Q: The target is a copper-exporting protein from an Erysipelotrichaceae bacterium, possibly just one domain of it: MISKKISIKGMHCSHCAGLINIELYSIKEVMDVKVDIRDQQAIVRLKQDIDNALLIRAVEKAGYMVEFIS

The starting binder is a nanobody: QVQLQESGGGLVQPGGSLRLSCAASGDFDSLDYVGWYRQAPGHQRELVAVKYKAGGARYTESVKGRFTISRDNARKMVYLQMNSLKPEDTAVYYCNAQRLIVRGSIVTAEPYWGQGTQVTVSS

This is the structural model for those sequences.
């Protein structure tokens, strides 16, 4: 199990967080998503490592911008 | 707890229509999002449509104007009407629902998944 932290710009409400959850869960390796509106980040737990580009595309489909992934 | 069961998949010719149904058991009213995902062999699962509890819907670009998602709260059902079907719509379709849990600034989702129903569009 691998954990990644995605810094996200412009995420200010629970609906924003909901959209990010929806798109991240389209990635089959995603087991768990925790979105922190105050810290502007999502923590994603994965069954196995994946290309960060998949995470970036999911957040962008939700309508938000990724600053970095750590 | 919520359990989801899909039905309505099958074989159809290009240009045809199908209606997928998803029956929910349990606490349907707690679901903030209901929707459909699909996965073709060799491809990632993709969101097809989602219906928000508060109203409104969102569709992936390739199905806009052809597919319509609806939610019947009284019957605890989610539907996907699929019109003008194309071979590229061939996939296993999964009913999905999510309950959001908000604690202060932290938002998590509890996802629920059906087992999938096959849709095949071939000439």
């Amino acid at each position: 199990m691998i954990s990644k932290k995605i810094s996200i710009k412009g995420m200010h409400c629970s609906h924003c967080a909901g959209l990010i959850n929806i798109e991240l869960y389209s990635i089959k390796e995603v087991m768990d998503v925790k979105v922190d509106i105050r810290d502007q980040q999502a923590i994603v737990r994965l069954k196995q490592d994946i290309d960060n580009a998949l995470l970036i595309r999911a957040v962008e489909k939700a309508g938000y911008m990724v600053e970095f992934i750590s | 707890q919520v359990q989801l069961q899909e039905s309505g998949g099958g074989l159809v010719q290009p240009g045809g229509s199908l209606r997928l149904s998803c029956a929910a058991s349990g606490d349907f009213d707690s679901l903030d999002y209901v929707g459909w995902y699909r996965q073709a062999p060799g491809h990632q699962r993709e969101l097809v449509a989602v219906k928000y509890k508060a109203g409104g819907a969102r569709y992936t670009e390739s199905v806009k104007g052809r597919f319509t998602i609806s939610r019947d709260n009284a019957r605890k059902m989610v539907y996907l009407q699929m019109n003008s079907l194309k071979p590229e719509d061939t996939a296993v379709y999964y009913c999905n629902a999510q309950r959001l849990i908000v604690r202060g600034s932290i938002v998590t989702a509890e996802p629920y998944w059906g087992q999938g129903t096959q849709v095949t569009v071939s000439s």

Where do they meet?

A: The site centres on a helical stretch of the target that includes H15, G18, L19, N21, I22 and Y25. Binder residues from all three CDRs cover it, while framework residues Y37 and R45 hydrogen-bond to its backbone. CDR3 also runs along a target strand and the adjoining loop, pairing backbone to backbone with V35 and I37. Numbering is sequential along each chain, with no antibody scheme. The structures are predictions and every binding outcome is computed from them, so neither is measured.

Q: What does the first step, Q98M in the binder's CDR3, do?

A: It is expected to enhance affinity, and M98 is carried forward. Glutamine rests against target I22 alone, whereas methionine also reaches N21 and Y25. A flexible, nonpolar side chain probably suits this patch because it can spread across both the isoleucine and the aromatic ring.

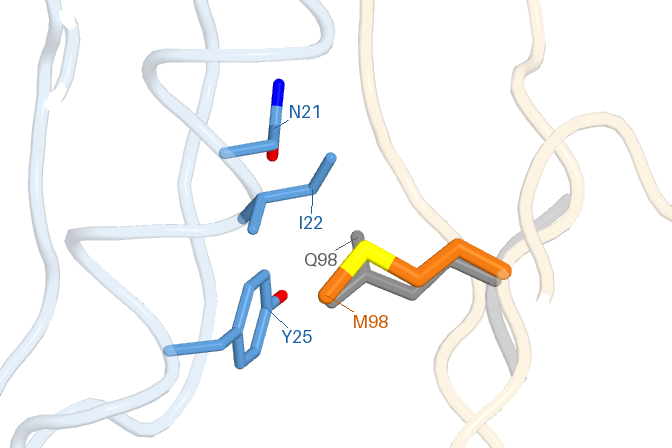
Q98M beside target N21, I22 and Y25, with the old side chain gray, the new one orange and target residues blue. Here and below, any dashes link polar atoms that lie close in one sampled model; the text counts only contacts that most of the models share.

Q: What about R58K in CDR2 with T108D in CDR3?

A: Predicted binding is weaker, so neither stays. Binder R58 lies against target L19 and A62 and hydrogen-bonds to the backbone of K61 and A62. Lysine keeps only the K61 bond, adding a salt bridge to target E23. Binder position 108 touches target K34 either way, and binder Q44 loses target L54. The salt bridge may not repay the loss of arginine's broader contacts, though the swaps aren't separated.

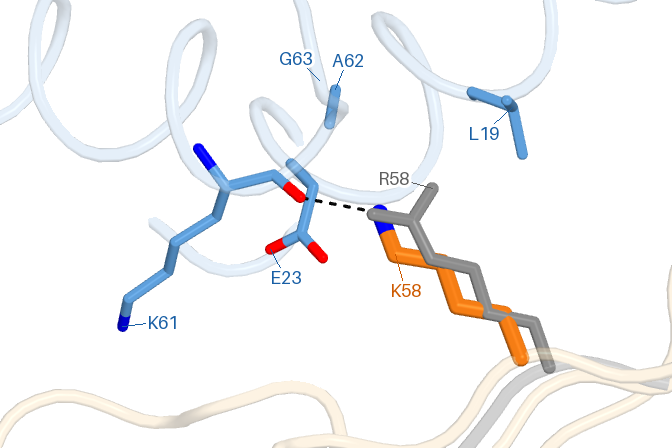
R58K with target L19, E23, K61 and A62.

Q: How does Y33F in CDR1 fare alongside M98L?

A: The pair underperforms in silico and is dropped. Binder F33 keeps tyrosine's contacts with target G18 and I22 and adds L19. Binder L98 still meets target N21 and I22 but misses Y25, suggesting that branched leucine lacks the reach of methionine.

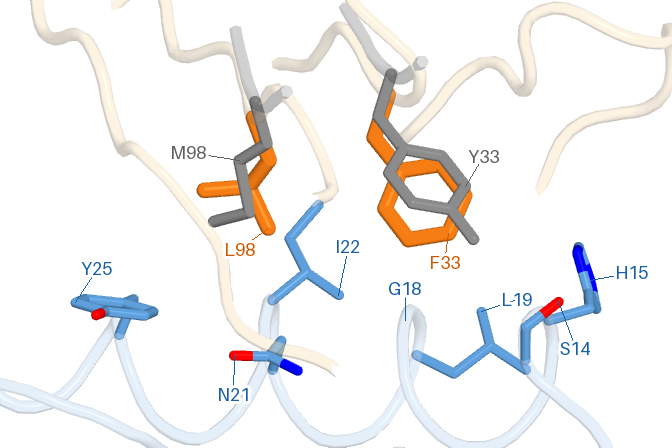
Y33F and M98L among target G18, L19, N21, I22 and Y25.

Q: And R58L with V107W and A109W in CDR3?

A: Together they are expected to reduce affinity, and none is kept. Binder L58 only grazes target L19, and its side chain cannot make arginine's hydrogen bonds. W107 retains the backbone bond to target V35 but loses A17, while W109 extends from target N21 to A17 and G18. Binder Y33 trades its contact with target G18 for a hydrogen bond to N21, and binder Q44 and Y52 lose target L54 and H15, respectively. The bulky rings may shift the fit, but their effect is mixed with the loss of arginine.

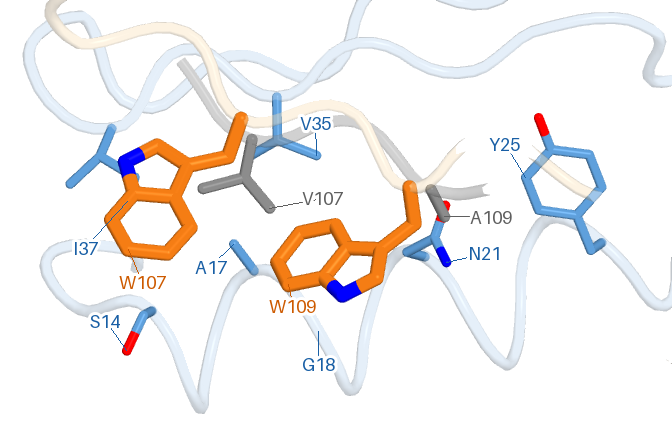
V107W and A109W near target S14, A17, G18, N21, V35 and I37.

Q: What happens with A54G and R58A in CDR2, plus M98Q?

A: This step underperforms the best design so far in silico and is set aside. Binder position 54 has no lasting target contact in either form. A58 gives up all of arginine's contacts, Q98 retreats to target I22 alone, and binder V50 loses I22. Thinner coverage at 58 and 98 is a plausible cause.

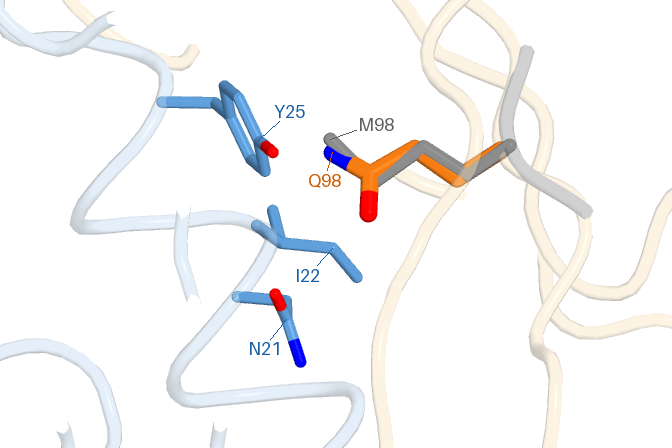
M98Q beside target N21, I22 and Y25.

Q: Suppose CDR3 takes M98I and P111M?

A: Predicted binding weakens, so M98 and P111 remain. Isoleucine touches target I22 but not N21 or Y25, and binder V50 again loses I22. Position 111 meets target Y25 as either proline or methionine. Being hydrophobic seems insufficient at 98, where reach may matter too, although M111 could share the blame.

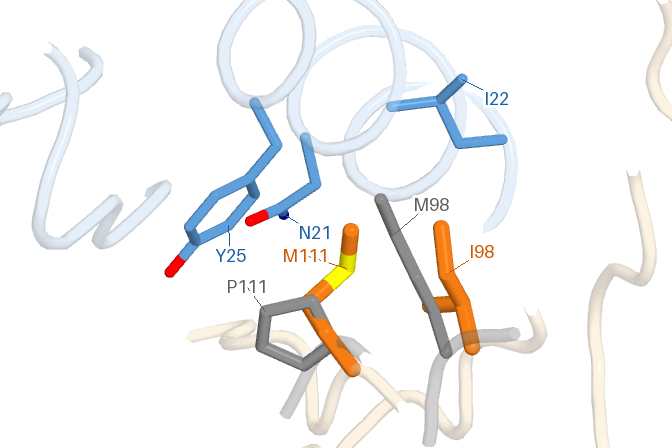
M98I and P111M with target N21, I22 and Y25.

Q: What comes of pairing Y33F with P111V?

A: This pair outperforms in silico, and both swaps join M98. Binder F33 touches target G18 and I22 as tyrosine does, and V111 takes over proline's contact with target Y25. Binder R58 loses its bond to target A62, and A109 loosens from target N21, so the contacts don't explain the gain. Replacing proline may relax the CDR3 backbone, but neither swap is tested alone.

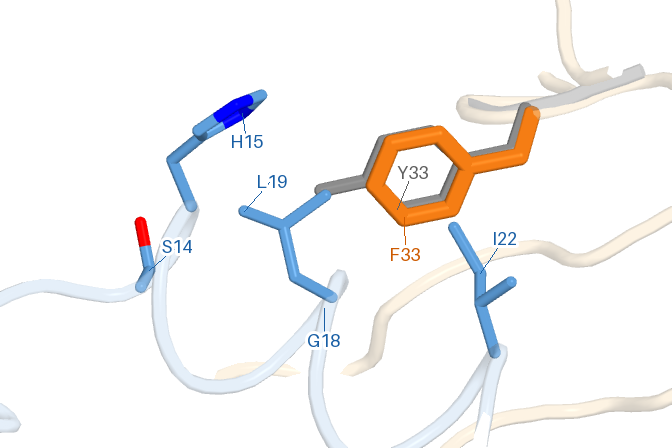
Y33F near target H15, G18, L19 and I22.

Q: How about Y52K in CDR2 and L100Y in CDR3?

A: Predicted binding is far weaker, and both are discarded. Binder Y52 lies against target H15 and L19, while lysine keeps only H15. Y100 gains no partner beyond leucine's target G18, and binder I106 loses target K34. A positive charge may be unwelcome near H15, or the ring at 100 may fit poorly against the helix.

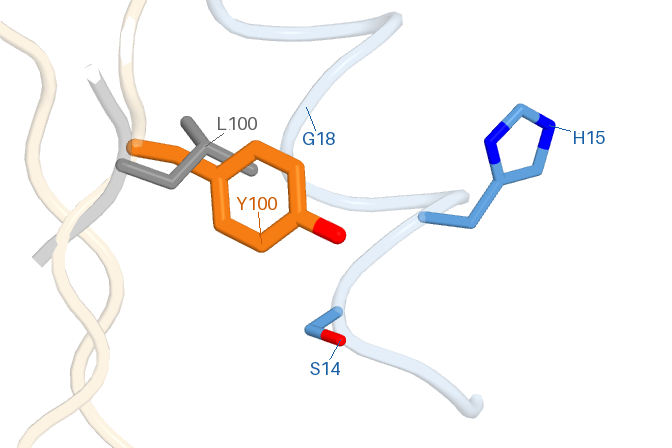
L100Y with target S14, H15 and G18.

Q: What does L31I in CDR1 do by itself?

A: It is expected to reduce affinity, so L31 stays at this step. Neither side chain holds a steady contact with the target, which leaves the result unexplained by the interface. An effect on loop shape is possible.

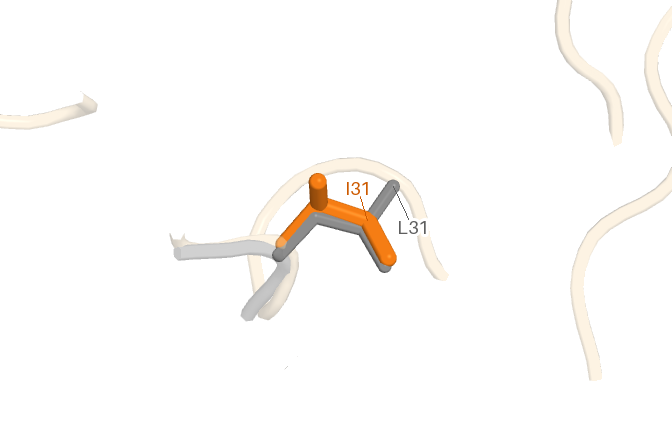
L31I, with no target residue close enough to draw.

Q: And Y52R, L100I and A109P together?

A: They underperform by a wide margin in silico and are left behind. Binder R52 hydrogen-bonds to target H15 but loses L19, and I100 only brushes target G18. P109 settles more closely than alanine against target N21 and Y25, while binder W113 loses Y25. This again fits a dislike of positive charge at 52, but both such steps also change L100.

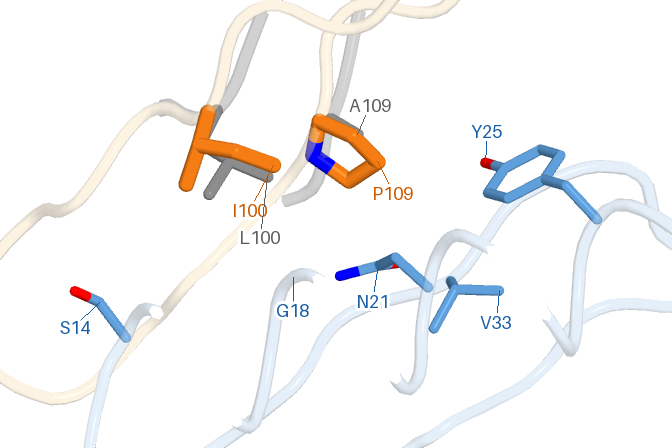
A109P and L100I among target G18, N21, Y25 and V33.

Q: What follows from L100M with S105Y in CDR3?

A: Predicted binding is about the same, and the best design so far stands. Binder M100 adds target N21 to its G18 contact. Y105 loses serine's hydrogen bond to target D36 but keeps the backbone bond with I37 and the contact with R38. Binder W113 also loses target Y25. Gains and losses may cancel.

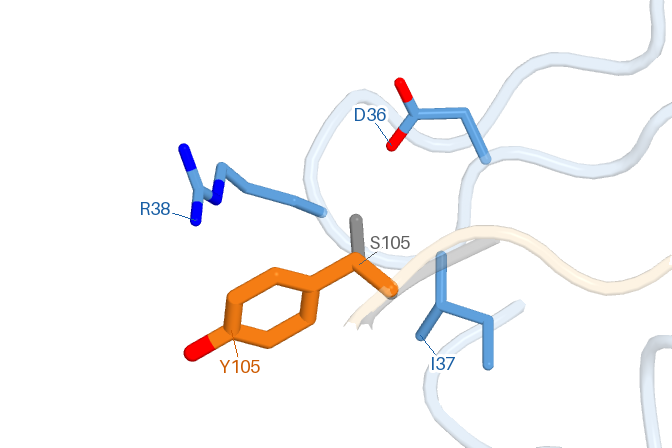
S105Y beside target D36, I37 and R38.

Q: What about E110D alone, in CDR3?

A: Expected affinity is essentially unchanged, and the swap isn't adopted here. It shortens the side chain while preserving the negative charge, and neither form engages the target steadily, which fits a neutral result.

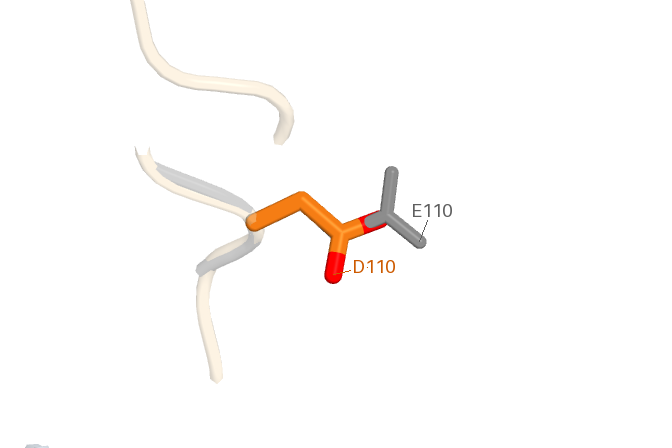
E110D, with no target residue near enough to show.

Q: How does V111F compare?

A: It underperforms in silico, so valine stays. Both side chains meet target Y25. With phenylalanine, binder F33 gains target H15 and L19, and M98 gains target G18. However, framework Y37 and R45 lose their hydrogen bonds to the target backbone at I22 and Y25, and Y37 loses target S26. The ring appears to shift the binder at the expense of those anchors.

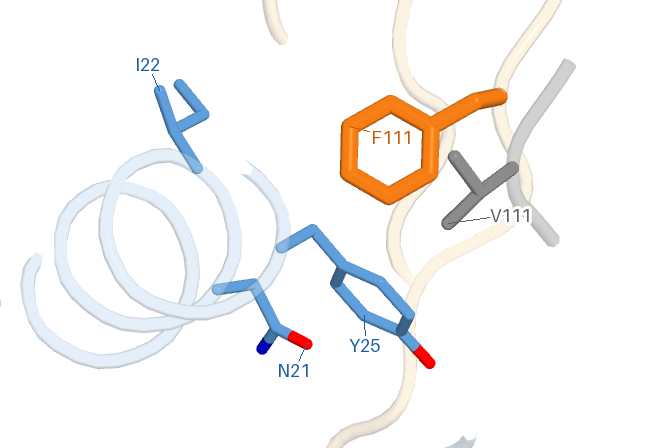
V111F near target N21, I22 and Y25.

Q: What if L31I and E110D are combined with Y52D?

A: Predicted binding is stronger, and all three are carried forward. Binder D52 hydrogen-bonds to target H15, replacing tyrosine's packing against H15 and L19. Binder F33 gains target H15, L47 gains target E23, and R58 gains target L19. Positions 31 and 110 still lack steady contacts. Their separate results, weaker and unchanged, point toward Y52D, and a short carboxylate is a natural partner for histidine. Still, Y52D never appears alone, so the gain may depend on the combination.

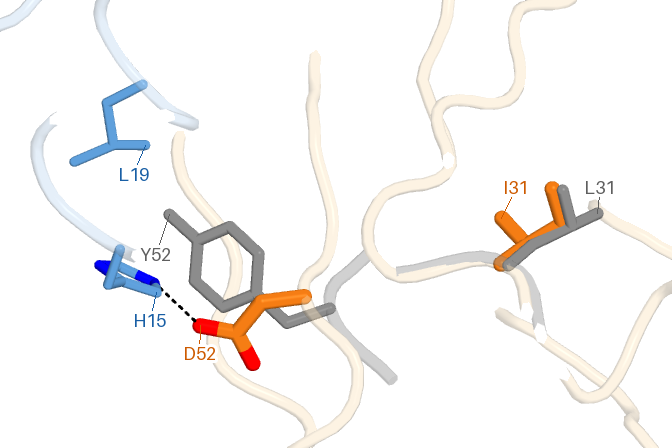
Y52D and L31I, shown with target H15 and L19.

Q: What is the effect of D52Y with R58K?

A: It is expected to reduce affinity sharply, so D52 and R58 remain. Tyrosine again lies against target H15 and L19 but lacks the hydrogen bond. Lysine bonds to the target backbone at K61 as well as A62, yet loses L19, and binder Q44 regains target L54. The added contacts apparently cannot replace what aspartate and arginine provide together.

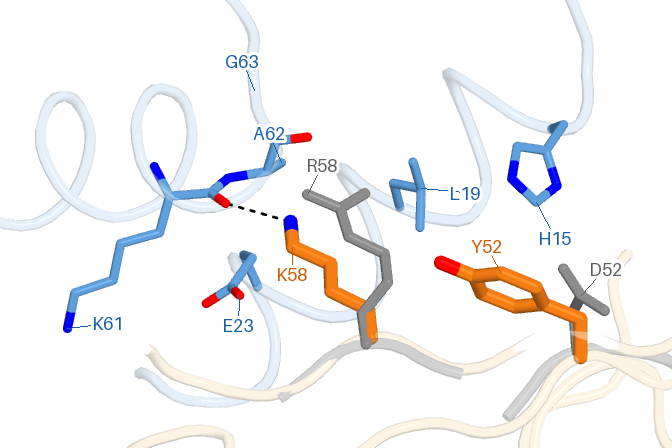
R58K and D52Y among target H15, L19, K61 and A62.

Q: And R58F with V111Y?

A: Predicted binding is much weaker, and neither is kept. Binder F58 touches target L19 but loses the backbone bond to A62. Y111 stays against target Y25 and adds hydrogen bonds to N21, while binder F33, Q44 and M98 gain target L19, K28 and G18, respectively. Yet framework Y37 and R45 lose the same contacts as with F111, reinforcing the inference that an aromatic ring here displaces them.

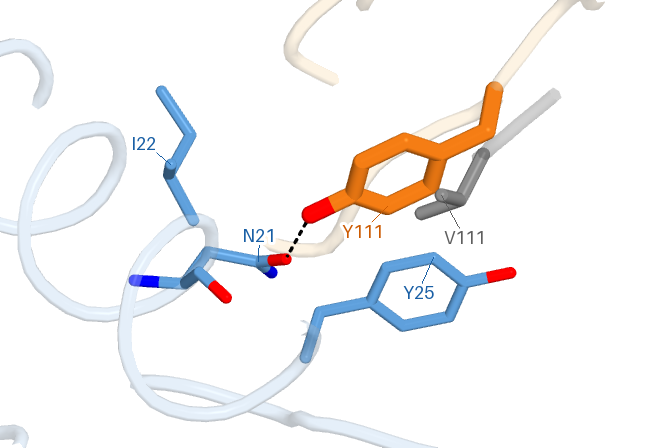
V111Y beside target N21, I22 and Y25.

Q: Which design is best overall?

A: The one carrying L31I, Y33F, Y52D, Q98M, E110D and P111V. It far outperforms the start in silico, and its interface is predicted with confidence: QVQLQESGGGLVQPGGSLRLSCAASGDFDSIDFVGWYRQAPGHQRELVAVKDKAGGARYTESVKGRFTISRDNARKMVYLQMNSLKPEDTAVYYCNAMRLIVRGSIVTADVYWGQGTQVTVSS

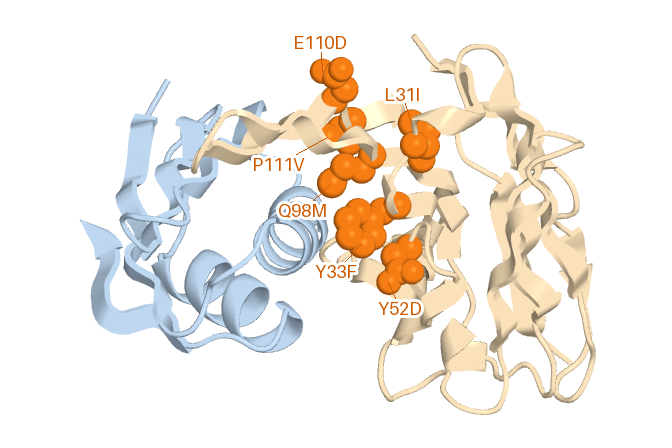
The whole final complex, with the target pale blue, the binder pale orange and side chains that differ from the start as orange spheres.

Q: So what does this target want from a binder?

A: The predictions favor nonpolar coverage of the target helix: flexible M98 spanning N21, I22 and Y25, aromatic F33 over H15, G18 and I22, L100 against G18, and compact V111 against Y25. Around that core, they favor binder D52 bonding to target H15, and R58 reaching target L19 and the A62 backbone. They also favor keeping the hydrogen bonds from framework Y37 and R45, while the backbone pairing of binder 105 and 107 with target I37 and V35 persists throughout.

They disfavor aromatic rings at binder position 111 and, on the less certain evidence of combined swaps, branched side chains at 98, positive charge at 52 and replacing R58. Extra contacts are best avoided when they cost the framework its hydrogen bonds to the target backbone.